# Minibinder variants against a Nitratifractor hemerythrin domain protein

The target is the hemerythrin HHE cation binding domain protein from Nitratifractor.

Target sequence: MFSLFEPKQRKLVKQWKKEHEELVILGEKVIGEYVKNNQEATKRYLKKFVDMAVDHLGSEDIEMFKMLRDTDMNDKKVEELIFQFQNSFKDTKMTLMKFLAKYVRDDAQFDEEFFDTFQNILEILKERINYEEDNLYLYLSLS

Starting binder sequence: NKKEELKKEVVKYLKDNQDKSKEEILKELDKLRKKYGVSPLVILVITAEAIAILGLEPVFEEIDGTVVVYPKKR

Backbone model:
């Protein structure tokens, strides 16, 4: 185990934890503006939330799995961990993509289906955040 | 900025290649994803946005546990 390796991973995990907090705040702002019946603000916060969420999740897919593969854990164990994590959240990808196609358009109107679906998406994101912080980030801290 | 350049390239590709098969489109999107160094999720979102910009209808499909998107053929 290399000490130089550990500080870099700790910084990245700290950055991702900060991004988690910001994502939850943005998601709650979307809900808040929707409840106020402010369609323009809802759209603006939704676009910010989506842009940040996609960048964050994409960064984790590239960097977190790369770092897990660089640990002393054997390759088969690492790939099983990654597969189990991805499989746990796979069914939400179709829902997320259909949601984005319908509601991120410039002419979108935010109805009750939007509100119900977005709340479900935000709950799933929070579940993923908790799993990452409680399970995956632990492995990155120990390597 | 990088994602905006990728989005422009995806829009141009889909606009100019509406006669291509699903398989050809998905292969080019994966090549563009790798060219820009983005995740599968990022290219999915960008492609859905590009389809919307072009006024086309998206098709979302799950293939072997992987979600893909491409424009519906007329």
């Amino acid at each position: 185990m290399f000490s130089l390796f550990e500080p870099k991973q700790r910084k990245l995990v700290k950055q991702w934890k900060k991004e988690h907090e910001e994502l939850v705040i943005l998601g709650e702002k979307v809900i808040g503006e929707y409840v106020k019946n402010n369609q323009e603000a809802t759209k603006r916060y939704l676009k910010k939330f989506v842009d940040m969420a996609v960048d964050h999740l994409g960064s984790e897919d590239i960097e977190m799995f790369k770092m897990l593969r660089d640990t002393d854990m054997n390759d088969k164990k690492v790939e099983e961990l990654i597969f189990q994590f991805q499989n746990s959240f796979k069914d939400t990808k179709m829902t997320l993509m259909k949601f984005l196609a319908k509601y991120v358009r410039d002419d979108a109107q935010f109805d009750e289906e939007f509100f119900d679906t977005f709340q479900n998406i935000l709950e799933i994101l929070k579940e993923r955040i908790n799993y990452e912080e409680d399970n995956l980030y632990l492995y990155l801290s120990l390597s | 900025n990088k994602k905006e350049e990728l989005k422009k390239e995806v829009v141009k590709y889909l606009k100019d290649n509406q006669d291509k098969s699903k398989e050809e489109i998905l292969k080019e999107l994966d090549k563009l994803r790798k060219k820009y160094g983005v995740s599968p999720l990022v290219i999915l979102v960008i492609t859905a946005e590009a389809i919307a910009i072009l006024g086309l209808e998206p098709v979302f499909e799950e293939i072997d546990g992987t979600v893909v998107v491409y424009p519906k053929k007329r």

All structures and effects on binding described here are predicted by computation, and none has been measured.

Candidate 1. E61Q replaces a glutamate in the binder's first strand with its neutral counterpart, glutamine. The starting design has no reliable placement on the target, so Glu61 has no assignable contacts. The candidate ranks about level with the start. Its placement is also uncertain, and the starting design remains the parent sequence, the one on which further substitutions are made.

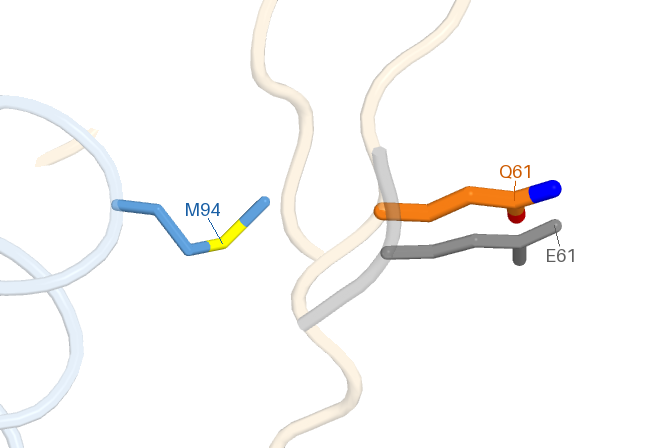
E61Q near target Met94, with the old side chain in gray, the new one in orange and the target in blue. These views use one predicted model apiece and draw its polar contacts as dashes; the text follows the consensus of the predictions, so the two can differ.

Candidate 2. V67T puts a hydroxyl in place of one methyl group of Val67, a residue in the binder's second strand with no defined partners. The ranking is essentially unchanged. The binder still lacks a dependable position, so the comparison says little about this site, and valine stays.

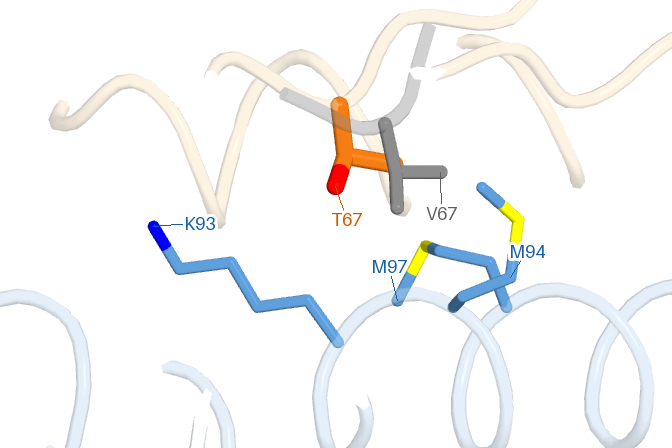
V67T, shown with target Lys93, Met94 and Met97.

Candidate 3. V45Y adds an aromatic ring to the binder's third helix, while F60D trades a ring for an acid in the first strand. Neither original residue has contacts that can be trusted. By the score, the pair is comparable to the parent sequence. No clear binding arrangement emerges, and neither substitution is kept.

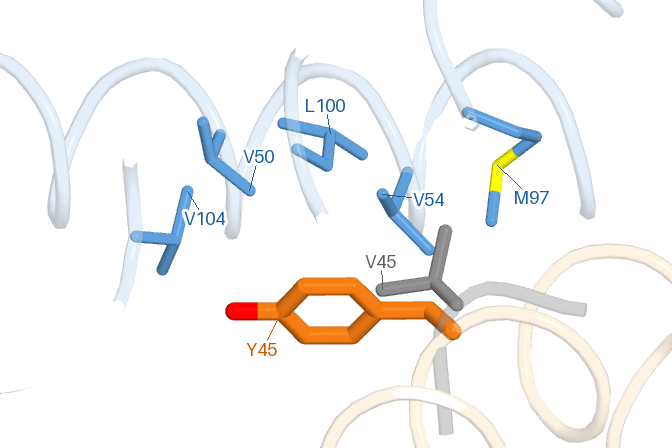
V45Y among target Val50, Val54, Met97, Leu100 and Val104.

Candidate 4. A48L lengthens Ala48, a small residue in the binder's third helix with no assignable contacts. This substitution is predicted to improve binding. The binder now takes a well-defined position, with Leu48 against target Leu100 and Ala101. Leucine probably reaches a nonpolar patch of the target helix that alanine is too short to cover. A48L enters the parent sequence.

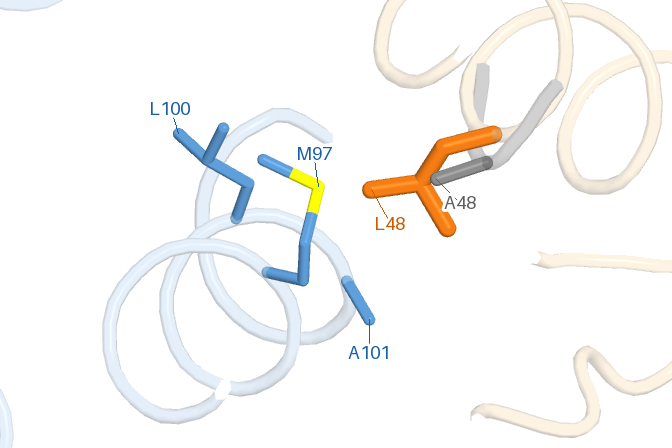
A48L beside target Met97, Leu100 and Ala101.

Candidate 5. V42I enlarges binder Val42, which rests on target Val54 from the third helix, and F60Y adds a hydroxyl to binder Phe60, which lies against target Met97 and Ala101. The candidate ranks far worse and is dropped. The binder can no longer be placed reliably. Crowding at position 42 or a polar group on a nonpolar surface at position 60 could be responsible, but the two effects cannot be separated.

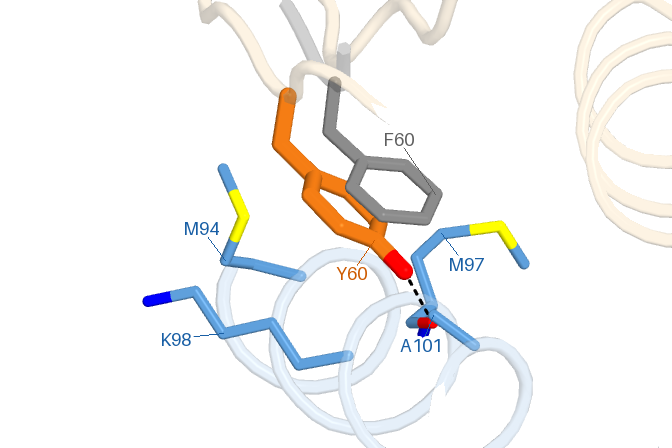
F60Y with target Met94, Met97, Lys98 and Ala101.

Candidate 6. L48I moves the branch point of binder Leu48, the side chain touching target Leu100 and Ala101. Predicted binding is about the same. Ile48 keeps both partners and also meets target Met97, suggesting that nonpolar bulk matters more here than exact shape. The parent sequence retains leucine.

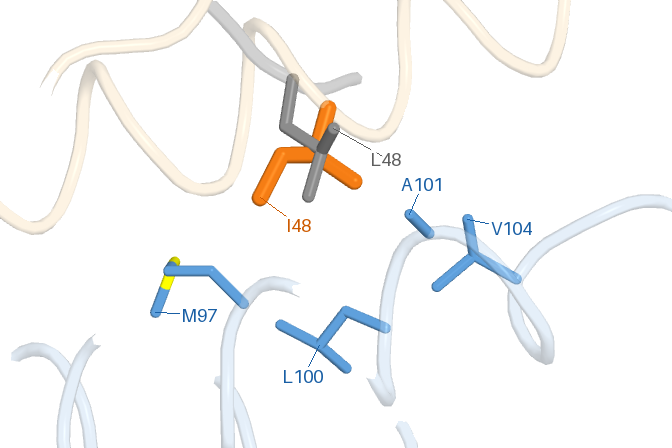
L48I next to target Met97, Leu100, Ala101 and Val104.

Candidate 7. K3Y places tyrosine in the binder's first helix, where Lys3 forms a salt bridge with target Asp55. The result is far inferior by the score, and the binder's position becomes uncertain. Tyrosine has no positive charge to offer the aspartate, so a likely explanation is that the charge pair helps orient the binder. Lys3 stays.

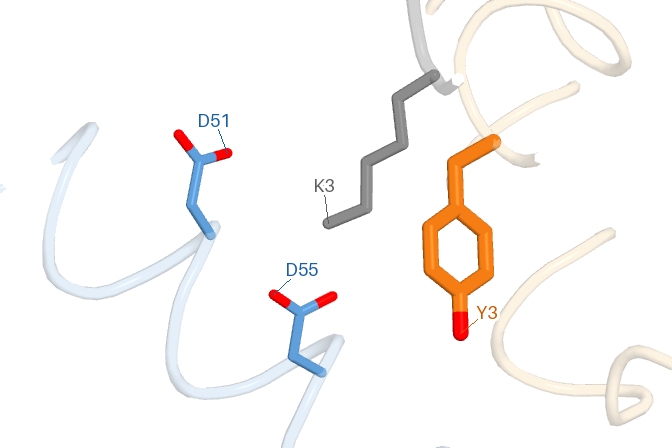
K3Y near target Asp51 and Asp55.

Candidate 8. L48E puts an acid where binder Leu48 meets target Leu100 and Ala101, and V67A shortens binder Val67, which contacts target Lys93 and Met94. Together they are predicted to impair binding severely, and neither is retained. No dependable placement remains. Burying a charge against nonpolar residues is usually costly, and alanine offers less packing surface than valine, so either substitution or both may contribute.

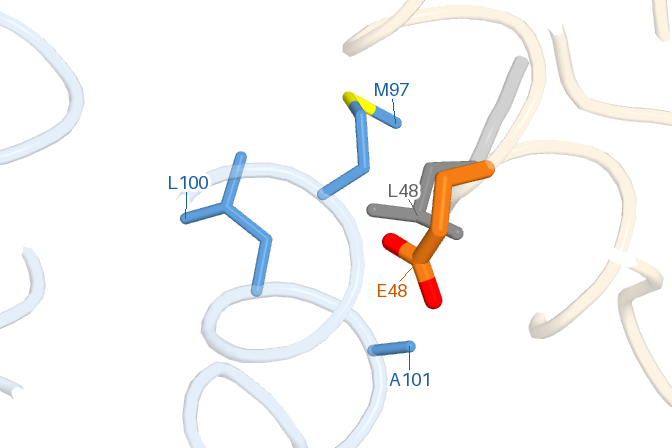
L48E, shown with target Met97, Leu100 and Ala101.

Candidate 9. V45M introduces a longer, flexible side chain at binder Val45, which sits against target Val54, Met97 and Leu100. The ranking hardly moves. Of those partners, Met45 keeps only Val54. Binder Leu41 gains target Met97, while binder Leu48 loses target Leu100. The packing appears to be redistributed without net benefit, and valine remains.

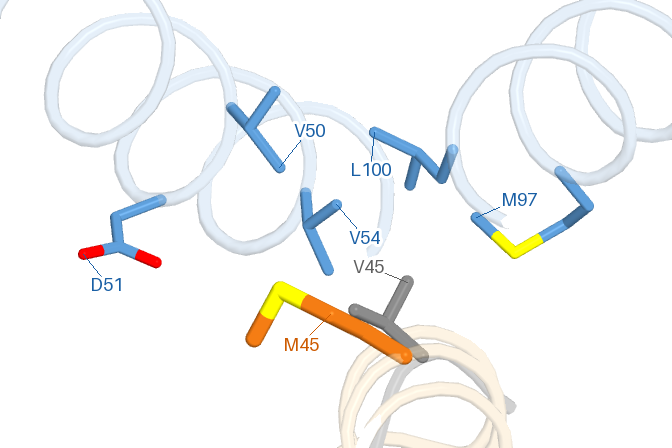
V45M among target Val50, Asp51, Val54, Met97 and Leu100.

Candidate 10. S39Y changes a binder loop residue, Ser39, that touches target Gly58 and Ile62. This candidate ranks far better and becomes the parent sequence. Tyr39 keeps those contacts, extends to target Ser59 and Glu63, and forms a hydrogen bond with Glu63. Elsewhere, binder Leu41 gains target Gly58, and binder Glu62 loses its packing and salt bridge with target Lys90. The ring may help by covering the helix surface that glycine leaves open, though the contacts alone do not establish the cause.

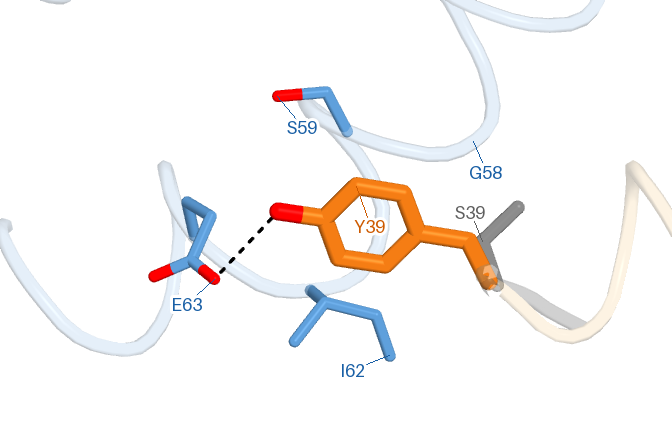
S39Y alongside target Gly58, Ser59, Ile62 and Glu63.

Candidate 11. L44S puts a small polar residue in the binder's third helix, where Leu44 presses against target Met97. The candidate is superior by the score. Ser44 only grazes the methionine, but binder Val67 now reaches it, and the backbone of binder Gly65 forms a hydrogen bond with target Lys93. Removing bulk may let the binder's strands settle closer to the target. L44S is carried forward.

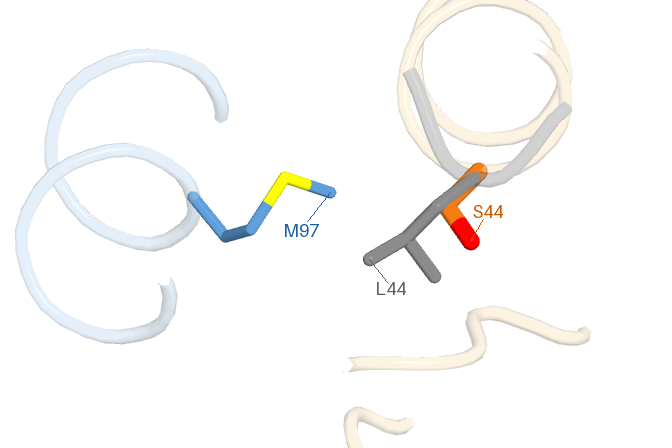
L44S beside target Met97.

Candidate 12. V45L adds one carbon to binder Val45, whose partners are target Val54, Met97 and Leu100. It ranks about even with the parent sequence and is not adopted. Leu45 touches target Val50 and Val54 while giving up Met97 and Leu100, plausibly exchanging one nonpolar patch for another of similar value.

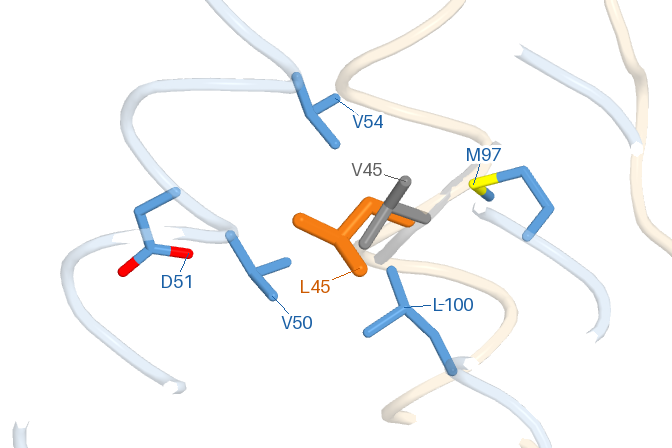
V45L with target Val50, Asp51, Val54, Met97 and Leu100.

Candidate 13. K3E reverses the charge of binder Lys3, which now forms salt bridges with both Asp51 and Asp55 of the target. The reversal is predicted to impair binding. Glu3 finds no lasting partner, and binder Tyr39 loses its hydrogen bond to target Glu63. As with K3Y, the likely cost is the missing positive charge opposite an acidic patch. The parent sequence keeps lysine.

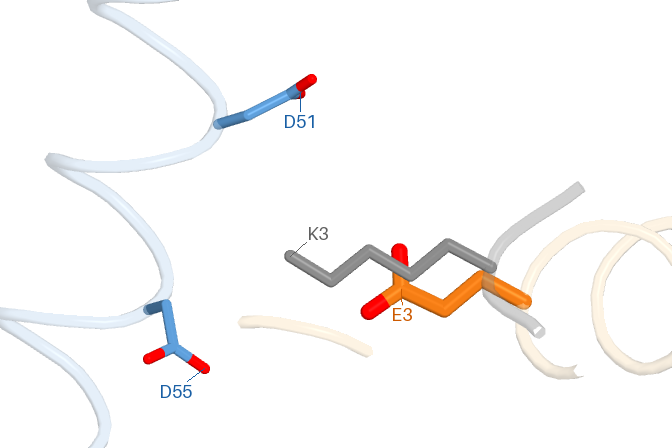
K3E near target Asp51 and Asp55.

Candidate 14. V42F installs an aromatic ring where binder Val42 meets target Val54. The candidate ranks far worse and is set aside. Phe42 contacts target Asp55 as well as Val54, and the hydrogen bond between binder Tyr39 and target Glu63 disappears. The ring may be too large for the space, crowding a charged residue and disturbing the neighboring fit.

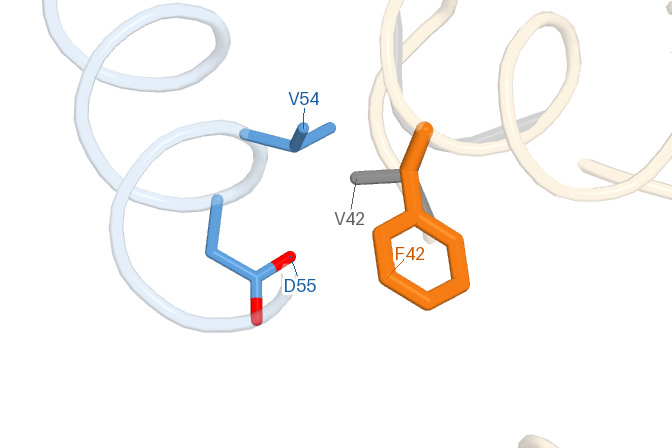
V42F next to target Val54 and Asp55.

Candidate 15. Y39T shrinks binder Tyr39, which covers target Gly58, Ser59, Ile62 and Glu63 and hydrogen-bonds to the last of these. Little change in binding is predicted, and tyrosine stays. Thr39 touches only Gly58 and Ile62, so neither the ring nor its hydrogen bond seems essential in this parent sequence. Serine has those same two partners, and the contacts therefore do not explain why threonine matches tyrosine. Both may simply offer more nonpolar surface than serine.

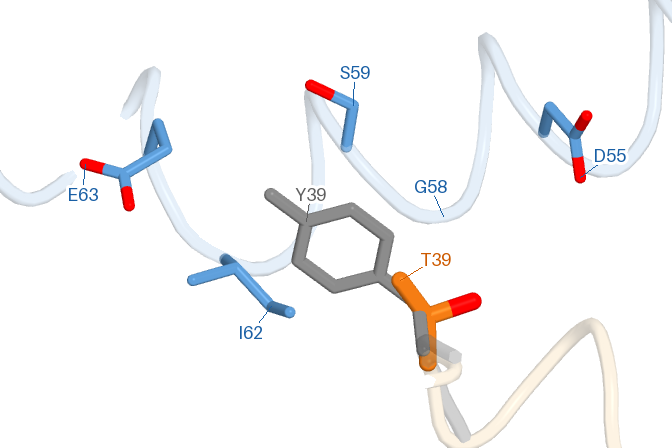
Y39T alongside target Asp55, Gly58, Ser59, Ile62 and Glu63.

Candidate 16. L41F enlarges Leu41 in the binder's third helix, where it touches target Val54, Leu57, Gly58 and Lys93. With it, F60I reduces binder Phe60, which lies on target Met94, Met97 and Ala101. The pair is predicted to improve binding, and both join the parent sequence. Phe41 adds target Leu96 and Met97 to the existing contacts, while Ile60 gives up Ala101. Binder Val69 gains target Met97, and binder Glu62 comes near the similarly charged target Asp91. Fuller packing between the target helices could explain the gain, but neither substitution can be credited alone.

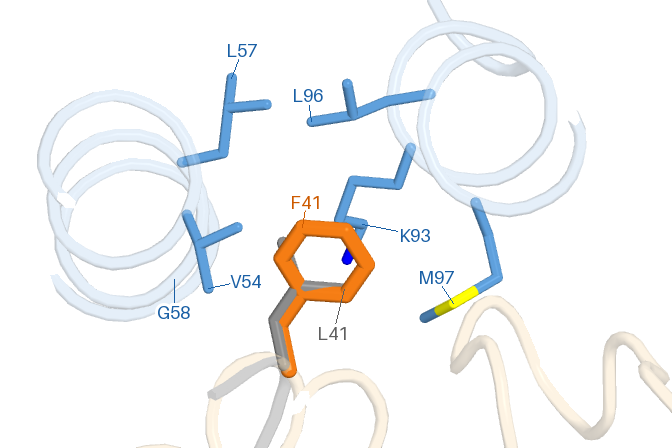
L41F among target Val54, Leu57, Gly58, Lys93, Leu96 and Met97.

Candidate 17. V45W brings the largest aromatic side chain to binder position 45, where valine contacts target Val54, Met97 and Leu100. The candidate roughly ties with the parent sequence, which is retained. Trp45 touches target Val50, Val54, Leu100 and Val104, and binder Ala52 replaces binder Glu49 against Val104. The site seems open enough to accept a large ring without profiting from it.

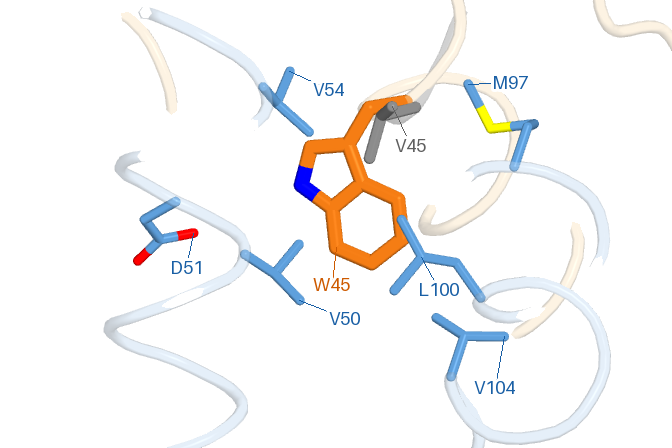
V45W with target Val50, Asp51, Val54, Met97, Leu100 and Val104.

Candidate 18. V45I extends one branch of binder Val45, again starting from contacts with target Val54, Met97 and Leu100. This candidate is inferior by the score, so valine stays. Ile45 keeps the first two partners and loses Leu100. Methionine and leucine lose that contact too without a penalty, so the contacts do not account for the result. Isoleucine's rigid bulk near the backbone may be harder to accommodate.

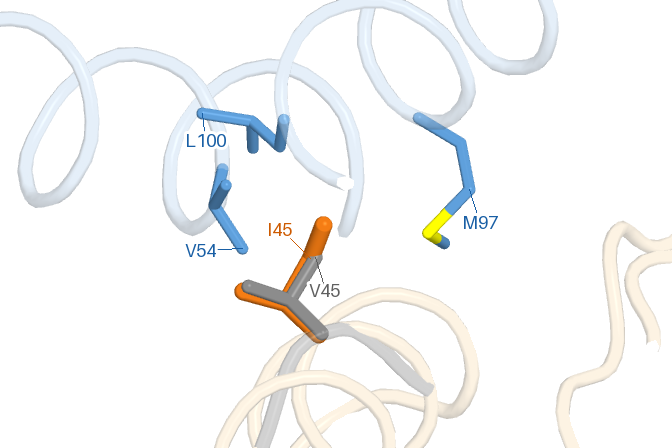
V45I beside target Val54, Met97 and Leu100.

Candidate 19. K3Y and V42F together replace binder Lys3, paired with target Asp51 and Asp55, and binder Val42, resting on target Val54. The combination ranks far worse and is not kept. Tyr3 only brushes target Lys47 and Asp51, while Phe42 remains on Val54. Binder Tyr39 loses both its packing and its hydrogen bond with target Glu63. Each substitution also ranks far worse alone, so lost charge pairing and crowding probably both contribute.

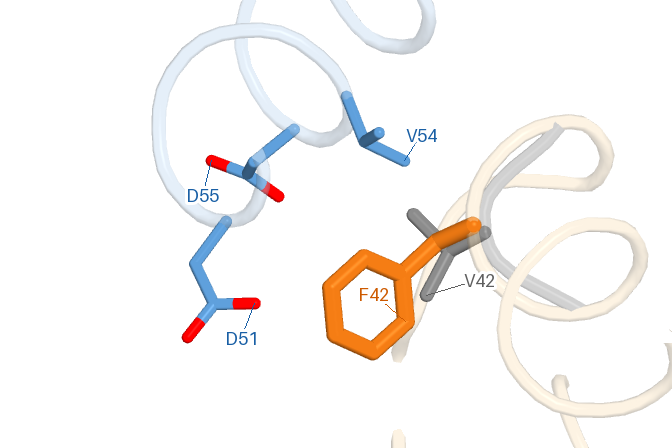
V42F, shown with target Asp51, Val54 and Asp55.

The best design overall is candidate 16, which carries S39Y, L41F, L44S, A48L and F60I. It ranks far better than the starting design, and its interface is predicted with confidence.

Final binder sequence: NKKEELKKEVVKYLKDNQDKSKEEILKELDKLRKKYGVYPFVISVITLEAIAILGLEPVIEEIDGTVVVYPKKR

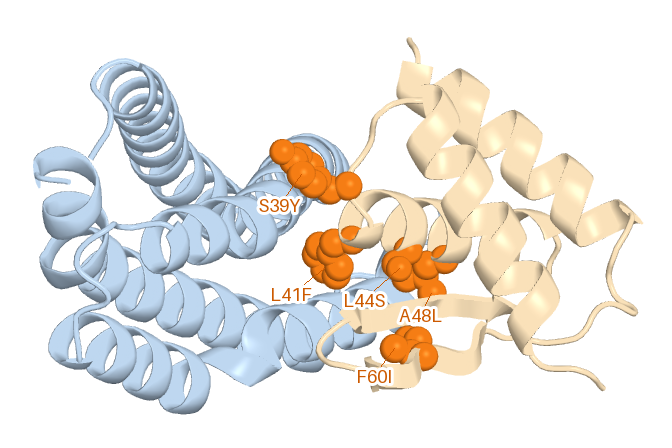
The whole final complex, with the target in pale blue, the binder in pale orange and the side chains that differ from the start as orange spheres.

The predictions favor a binder that covers the largely nonpolar helical surface around target Val54, Met97 and Leu100. The binder's third helix carries much of this interface. Position 48 suits leucine or isoleucine against target Leu100 and Ala101, and position 42 suits a compact valine against target Val54. Position 45 accepts valine, methionine, leucine or tryptophan about equally. Binder Phe41 spans the two target helices and is favored in combination with Ile60. A small serine at position 44 appears to leave room for the binder's strands, where Ile60, Val67 and Val69 gather around target Met97.

At the edges, the predictions favor a positive charge at binder position 3, opposite target Asp51 and Asp55, and tyrosine or threonine at position 39, over target Gly58 and Ile62. They argue against tyrosine or glutamate at position 3, phenylalanine at 42, leucine at 44 and isoleucine at 45. The combinations V42I with F60Y and L48E with V67A are also strongly disfavored, although the share of each substitution is unknown.